User: Which surface does this nanobody cover on its target, a glutaredoxin family protein from Burkholderiaceae?

Target: MKRASGAPFVLYGRAWCHLCEDMRAELEPIAARHGLGVEWIDIDEDPLLEARYNERVPVLMLDGVELCQYRLDVRAVNAALDAREPRGR

Starting nanobody: QVQLQESGGGLVQAGGSLRLSCTTSGLTSRIIALSWFRQAPGEEREFVGAIITLTGSTDYADSVKGRFTISRDNAKNTFYLQMNSLKTEDTAVYYCAALVRFSGGNSYSEMYWGQGTQVTVSS

This is the structural model for those sequences.
């Protein structure tokens, strides 16, 4: 299955994580509204990610920039999305 | 793969109504959101509205709220955009889109797009 370009949201989480599933569920409608994809990464599948993010999940990134952790910060997400829009044409 | 096909576009007078359809096929059980976007000549593609498949919750752009309604017929794998009180500013190519979730160790959601259908609103 080919991945479409424009999947700039990355959500770091782990299995059996209620906050992670809550953030994902809140994020996906916003991603759909902006026509953007979301990658979910299970940090327990990679020892380096587990060491980096361990107790901090869920963590949401947009274009490699951390926007929020634990709970979705809709204001931070919307501000970051507004900054992605080009000035003028 | 998820495939989307729009239909129902055409020419309509301002103040009139038009109903667009989007038929989905493929991995339809993995679709988490169905949405409409539009693009006028020389403009960027803009969000029109969406429905979340799990909850049935809808959301609309401010410019169309109260005039456009999204609905679904799950038996036909089809969702609709009912457009009422059309304005010349609504003239655009309308695209349906699906946000599709893929599972595995790491998973992802991706947007899949239809080909577009032209809507022209004349004064």
């Amino acid at each position: 299955m080919k991945r479409a370009s424009g999947a700039p949201f990355v959500l770091y989480g782990r299995a059996w994580c209620h906050l992670c599933e809550d953030m994902r569920a809140e994020l996906e409608p916003i991603a759909a509204r902006h026509g953007l994809g979301v990658e979910w990464i299970d940090i327990d599948e990679d020892p380096l990610l587990e060491a980096r993010y361990n107790e901090r999940v869920p963590v949401l990134m947009l274009d490699g920039v951390e926007l929020c952790q634990y709970r979705l910060d809709v204001r931070a997400v919307n501000a970051a999305l507004d900054a992605r829009e080009p000035r003028g044409r | 793969q998820v495939q989307l096909q729009e239909s129902g576009g055409g020419l309509v007078q301002a103040g009139g109504s038009l109903r667009l359809s989007c038929t989905t096929s493929g991995l339809t059980s993995r679709i988490i959101a169905l949405s409409w976007f539009r693009q006028a000549p020389g403009e960027e593609r803009e969000f029109v509205g969406a429905i979340i498949t799990l909850t049935g919750s809808t959301d609309y752009a401010d410019s169309v709220k109260g005039r456009f309604t999204i609905s679904r017929d799950n038996a036909k794998n089809t969702f609709y955009l009912q457009m009422n009180s059309l304005k010349t500013e609504d003239t655009a190519v309308y695209y349906c889109a699906a946000l599709v979730r893929f599972s595995g160790g790491n998973s992802y959601s991706e947007m899949y797009w239809g080909q577009g259908t032209q809507v022209t609103v004349s004064s």

Advisor: It covers a helical face bearing target R24, E28, P29, A32 and R33, the following loop at G35 and L36, and a strand containing V38 and W40. Numbering is sequential along each chain, without an antibody scheme. All structures and outcomes here are computed, so better or worse reflects a predicted interface and never a measured affinity.

User: In CDR3, binder E110 forms a salt bridge with target R3 and rests against A4. Say we make the mutation E110->D. Is the prediction a gain, a loss or no real change in binding?

Advisor: No real change, so E110 stays. The shorter aspartate only grazes target R3 and G37. Losing the salt bridge costs little, suggesting that it contributes little.

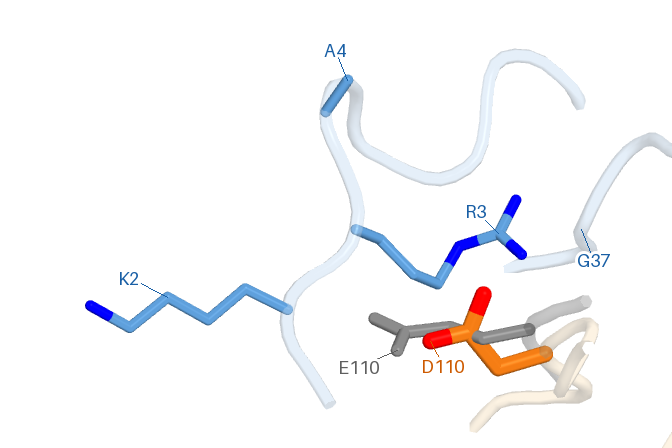
E110->D near target R3, A4 and G37, with the old side chain gray, the new one orange and target residues blue. Here and below, any dashes link polar atoms that lie close in one sampled model; only those that persist from model to model count as bonds in the text.

User: Next door, binder M111 lies against target G35 and L36. How does predicted affinity change with M111->Q?

Advisor: It rises, and this variant becomes the working design. Glutamine keeps those contacts and adds a hydrogen bond to the backbone of target A32. Its amide probably suits the end of a helix, where backbone carbonyls are available to a donor.

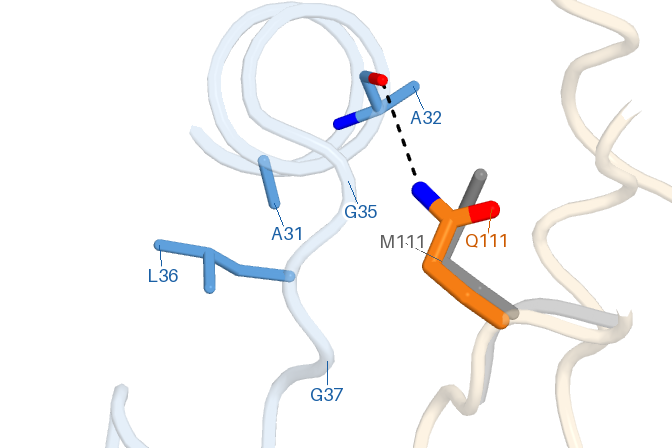
M111->Q beside target A32, G35 and L36.

User: Binder S107, in CDR3, hydrogen-bonds to target R24 and pairs backbone to backbone with W40. Would S107->L be preferred over the working design?

Advisor: No, the working design is predicted to bind better and is kept. Leucine preserves the backbone pairing and leans on target W40, but the R24 bond disappears, as does one from binder N106 to the backbone of target D42. With the loop arranged this way, the packing apparently does not repay those losses.

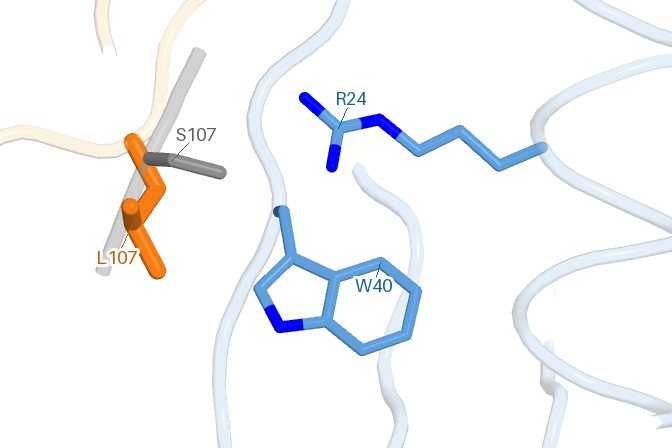
S107->L with target R24 and W40.

User: Binder S35, in CDR1, just brushes target A32. Is S35->H likely to hurt the interaction?

Advisor: Yes, a large loss is predicted, and serine stays. The variant has no reliable docked structure, so its contacts are unknown. There may be too little room for a ring so close to the helix.

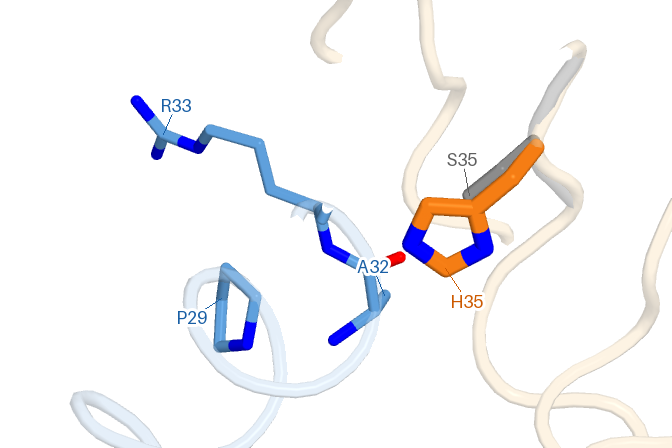
S35->H overlaid on the earlier design's pose, near target P29, A32 and R33.

User: In CDR3, binder G105 lightly touches target D42 and E45, while binder Y108 lies against target M1, K2 and E39. With G105->Y/Y108->G, should we expect gain, loss or no real change?

Advisor: A predicted gain, and both mutations enter the working design. Y105 rests on target E45, while G108 only skims V38 and W40. Binder N106 loses its contacts with target I41 and D42, and binder Q111 loses its bond to target A32. Moving the aromatic bulk may let the loop settle differently, but neither mutation can take the credit alone.

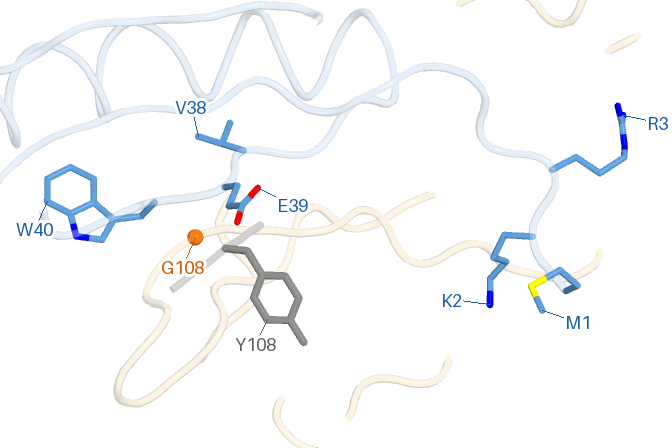
The Y108->G part of the pair, with target M1, K2, R3, V38, E39 and W40.

User: Binder R101, in CDR3, makes a salt bridge with target E28 but sits near the like-charged R24. What does R101->I do to predicted affinity?

Advisor: It falls sharply, with no dependable placement of the binder, so arginine remains. Isoleucine removes the possible repulsion but cannot pair with target E28. The salt bridge probably matters much more than the nearby positive charge.

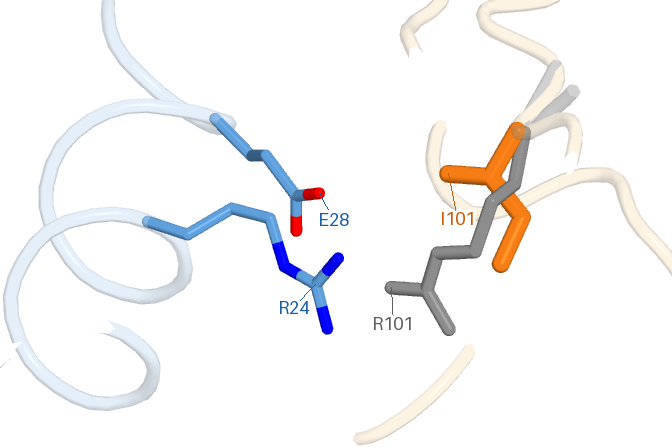
R101->I superimposed on the earlier design's pose, with target R24 and E28.

User: Binder S35 has only its light touch on target A32, and binder I52, in CDR2, sits against target P29. Would S35->G/I52->Q engage the target better than the working design?

Advisor: No, the working design is predicted to bind far better, and neither mutation is kept. No trustworthy complex emerges. Glycine removes a hydroxyl and may loosen the backbone, while glutamine puts a polar group against a nonpolar proline ring. Either or both could be responsible.

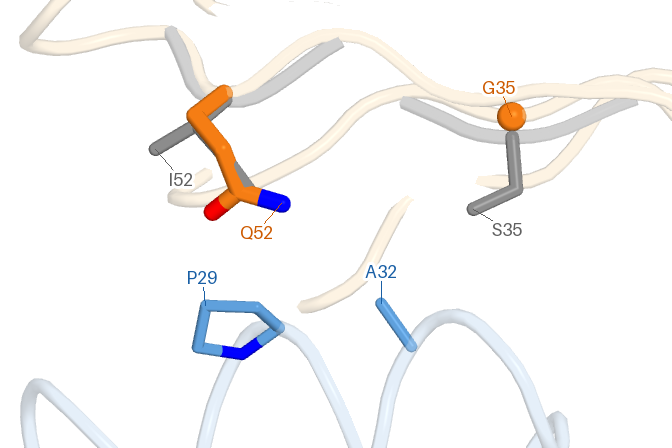
S35->G/I52->Q laid onto the earlier design's pose, near target P29 and A32.

User: Is S35->L, at that same binder serine beside target A32, likely to harm binding?

Advisor: Yes, severely in the prediction, so S35 stays. Again the binder cannot be placed with confidence. Polar histidine and nonpolar leucine both fare badly, which suggests limited space, a need for the hydroxyl, or both.

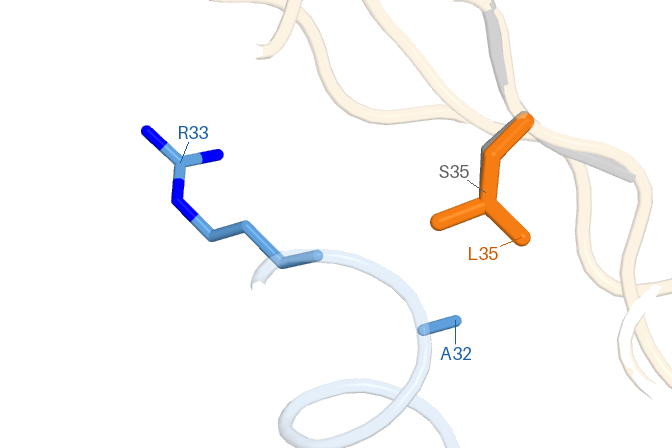
S35->L overlaid on the earlier design's pose, beside target A32 and R33.

User: With Y105 and G108 in place, binder S107 makes a backbone hydrogen bond to target R24. Say we make S107->L now. Gain, loss or no real change?

Advisor: A predicted gain, and L107 joins the working design. Leucine nestles among target C20, E21, R24 and W40. Binder Y105 leaves target E45 to lie on W16 and make a backbone hydrogen bond to W40, and binder N106 also meets W40.

The same mutation lowered predicted binding earlier, so its value depends on its neighbors. The changes at binder 105 and 108 plausibly let leucine reach a patch formed by the tryptophan ring and the nonpolar parts of the helix side chains.

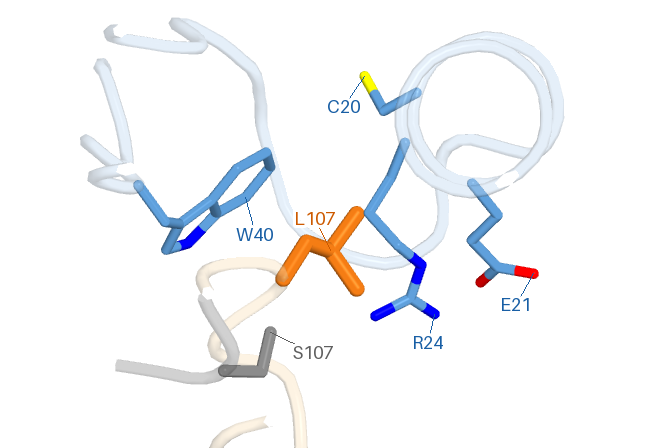
S107->L, with the old binder laid onto the new pose, among target C20, E21, R24 and W40.

User: Binder N106 now rests against target W40. How does predicted affinity respond to N106->W?

Advisor: It drops steeply, and asparagine is retained. The tryptophan contacts target A15 and W40, and binder framework residue E44 gains a salt bridge with target R87, but binder Y105 loses its backbone bond to W40. The large ring may push the loop out of its fit.

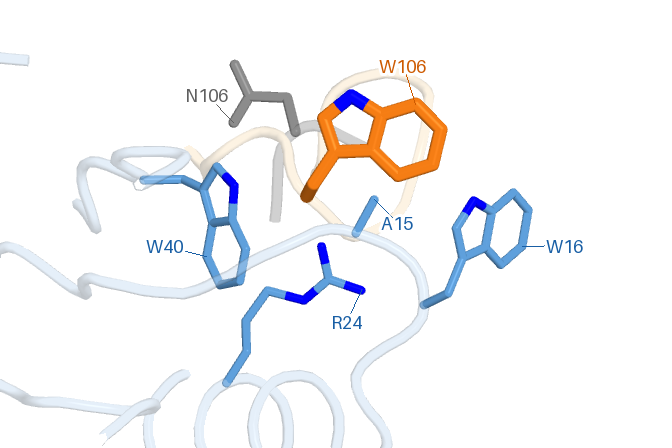
N106->W near target A15, W16, R24 and W40.

User: Binder R30, in CDR1, has no lasting contact with the target. Would R30->S be preferred over the working design?

Advisor: No, neither is predicted to bind better, so R30 stays. Serine makes no consistent contact either, as expected for a position outside the interface.

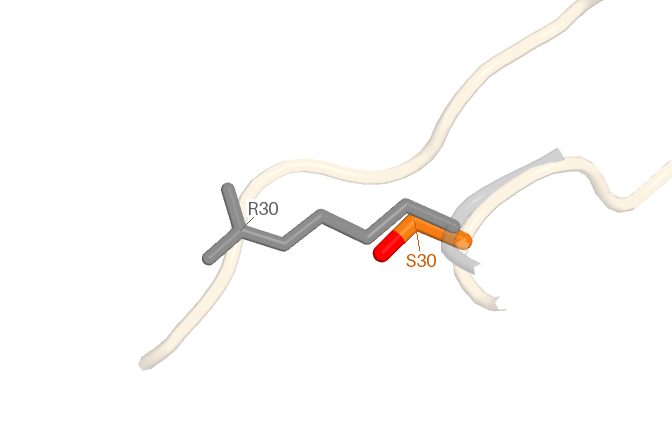
R30->S, with no target residue close enough to be drawn.

User: Binder A33, also in CDR1, only grazes target A32. Is A33->F likely to hurt?

Advisor: No, predicted binding stays about the same, and the working design keeps alanine. Phenylalanine spreads across target E28, P29 and A32, so there appears to be room for it. The contacts do not explain why that extra packing brings no benefit.

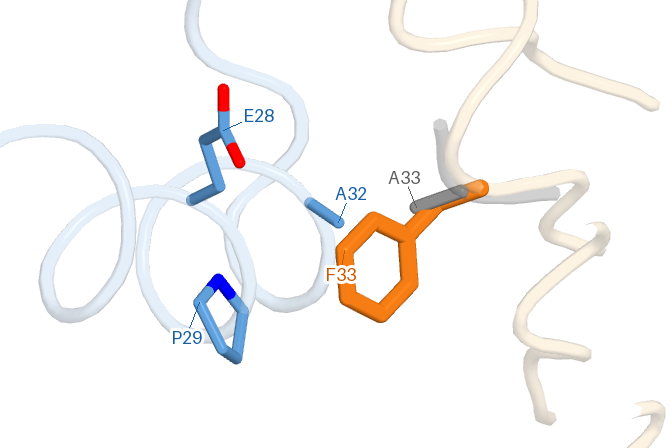
A33->F against target E28, P29 and A32.

User: Binder I52 still leans on target P29. With I52->V alone, do we expect gain, loss or no real change?

Advisor: A predicted loss, so isoleucine stays. Valine is one carbon shorter and no longer holds contact with the proline. Together with the earlier pair containing glutamine, this suggests a need for both nonpolar character and reach.

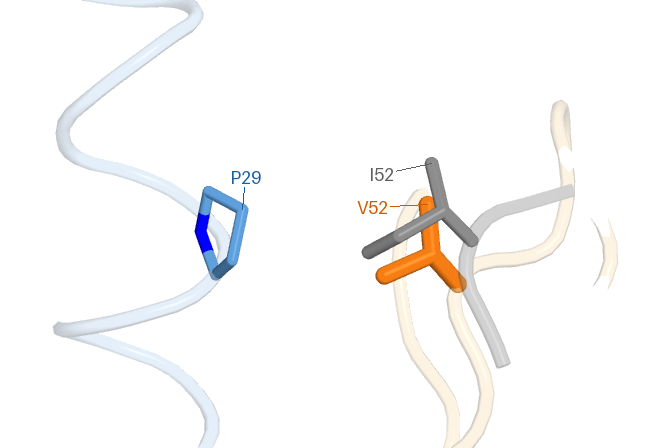
I52->V opposite target P29.

User: Binder L107 sits among target C20, E21, R24 and W40. What happens to predicted affinity with L107->V?

Advisor: It falls a long way, and leucine is kept. Valine only skims target R24 and W40. Binder S109 gains a hydrogen bond to target E28, but binder Y105 loses its backbone bond to W40. Valine branches close to the backbone and is probably too short to fill the patch and steady the loop.

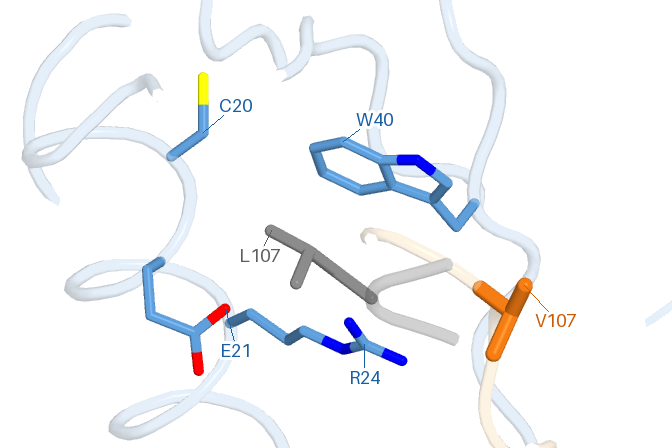
L107->V with target C20, E21, R24 and W40.

User: Binder L99, in CDR3, presses against target E28 and A32. Would L99->F be favored over the working design?

Advisor: No, the working design is predicted to bind much better and stands. The variant yields no convincing bound arrangement. Both side chains are hydrophobic, so the likely problem is the size and shape of the ring against the helix.

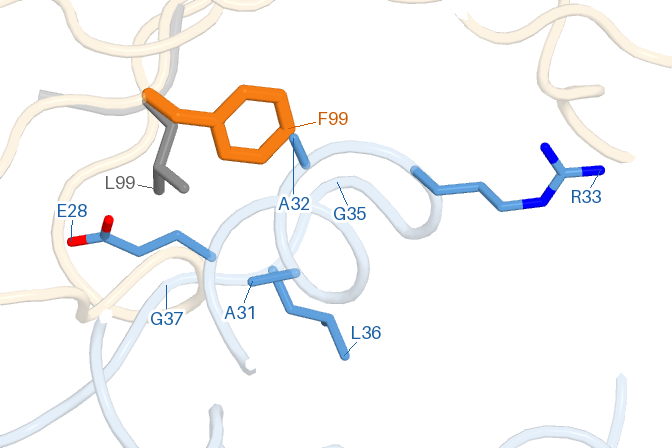
L99->F superimposed on the earlier design's pose, near target E28, A31, A32, R33 and L36.

User: Binder I32, in CDR1, lies against target E28. Is I32->A likely to weaken the interaction?

Advisor: No, it is predicted to help, and it is carried into the working design. Alanine still touches target E28, while binder L99 loses its contact with target A32. Less hydrophobic bulk beside the charged glutamate may ease the fit, though the contacts offer no clear explanation.

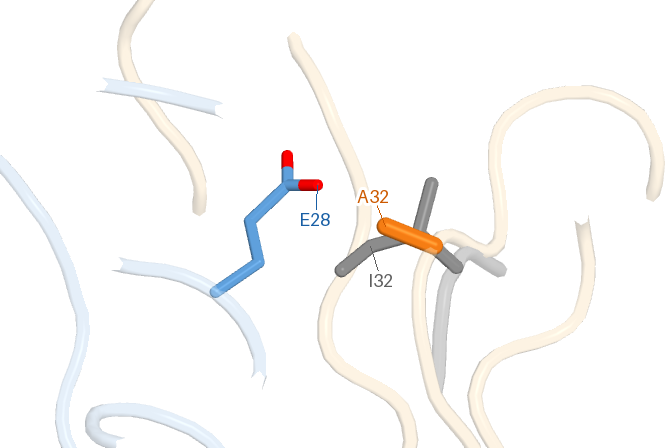
I32->A beside target E28.

User: Which design comes out best overall?

Advisor: The one carrying I32->A/G105->Y/S107->L/Y108->G/M111->Q. It is predicted to bind far better than the starting nanobody, and its interface is modelled with confidence.

Final sequence: QVQLQESGGGLVQAGGSLRLSCTTSGLTSRIAALSWFRQAPGEEREFVGAIITLTGSTDYADSVKGRFTISRDNAKNTFYLQMNSLKTEDTAVYYCAALVRFSGYNLGSEQYWGQGTQVTVSS

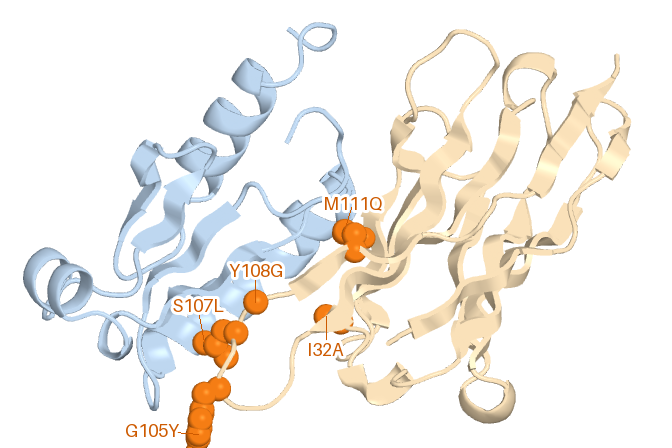
The whole final complex, with the target pale blue, the binder pale orange and side chains that differ from the start as orange spheres.

User: What does this target want from a binder?

Advisor: Along the helix, the predictions favor a positive charge at binder 101 for target E28, leucine at 99, a small residue at 32, and isoleucine's reach at 52 for target P29. They favor serine at binder 35, which in the final model hydrogen-bonds to the backbone of target A32. Binder F37, F47 and D59 meet target R33, the last through a salt bridge, though none was varied.

Around target W40, they favor leucine at binder 107, provided Y105 and G108 accompany it, and asparagine over tryptophan at 106. Binder Y105 lies on target A15 and W16, and binder S109 pairs with the backbone of target V38. At the helix end, glutamine suits binder 111, finally bonding to the backbones of target A31 and L36.

The changes tried at binder 30, 33 and 110 make little predicted difference. The predictions argue against adding bulk at binder 35, 99 or 106, shortening I52 or L107, and removing the charge of R101.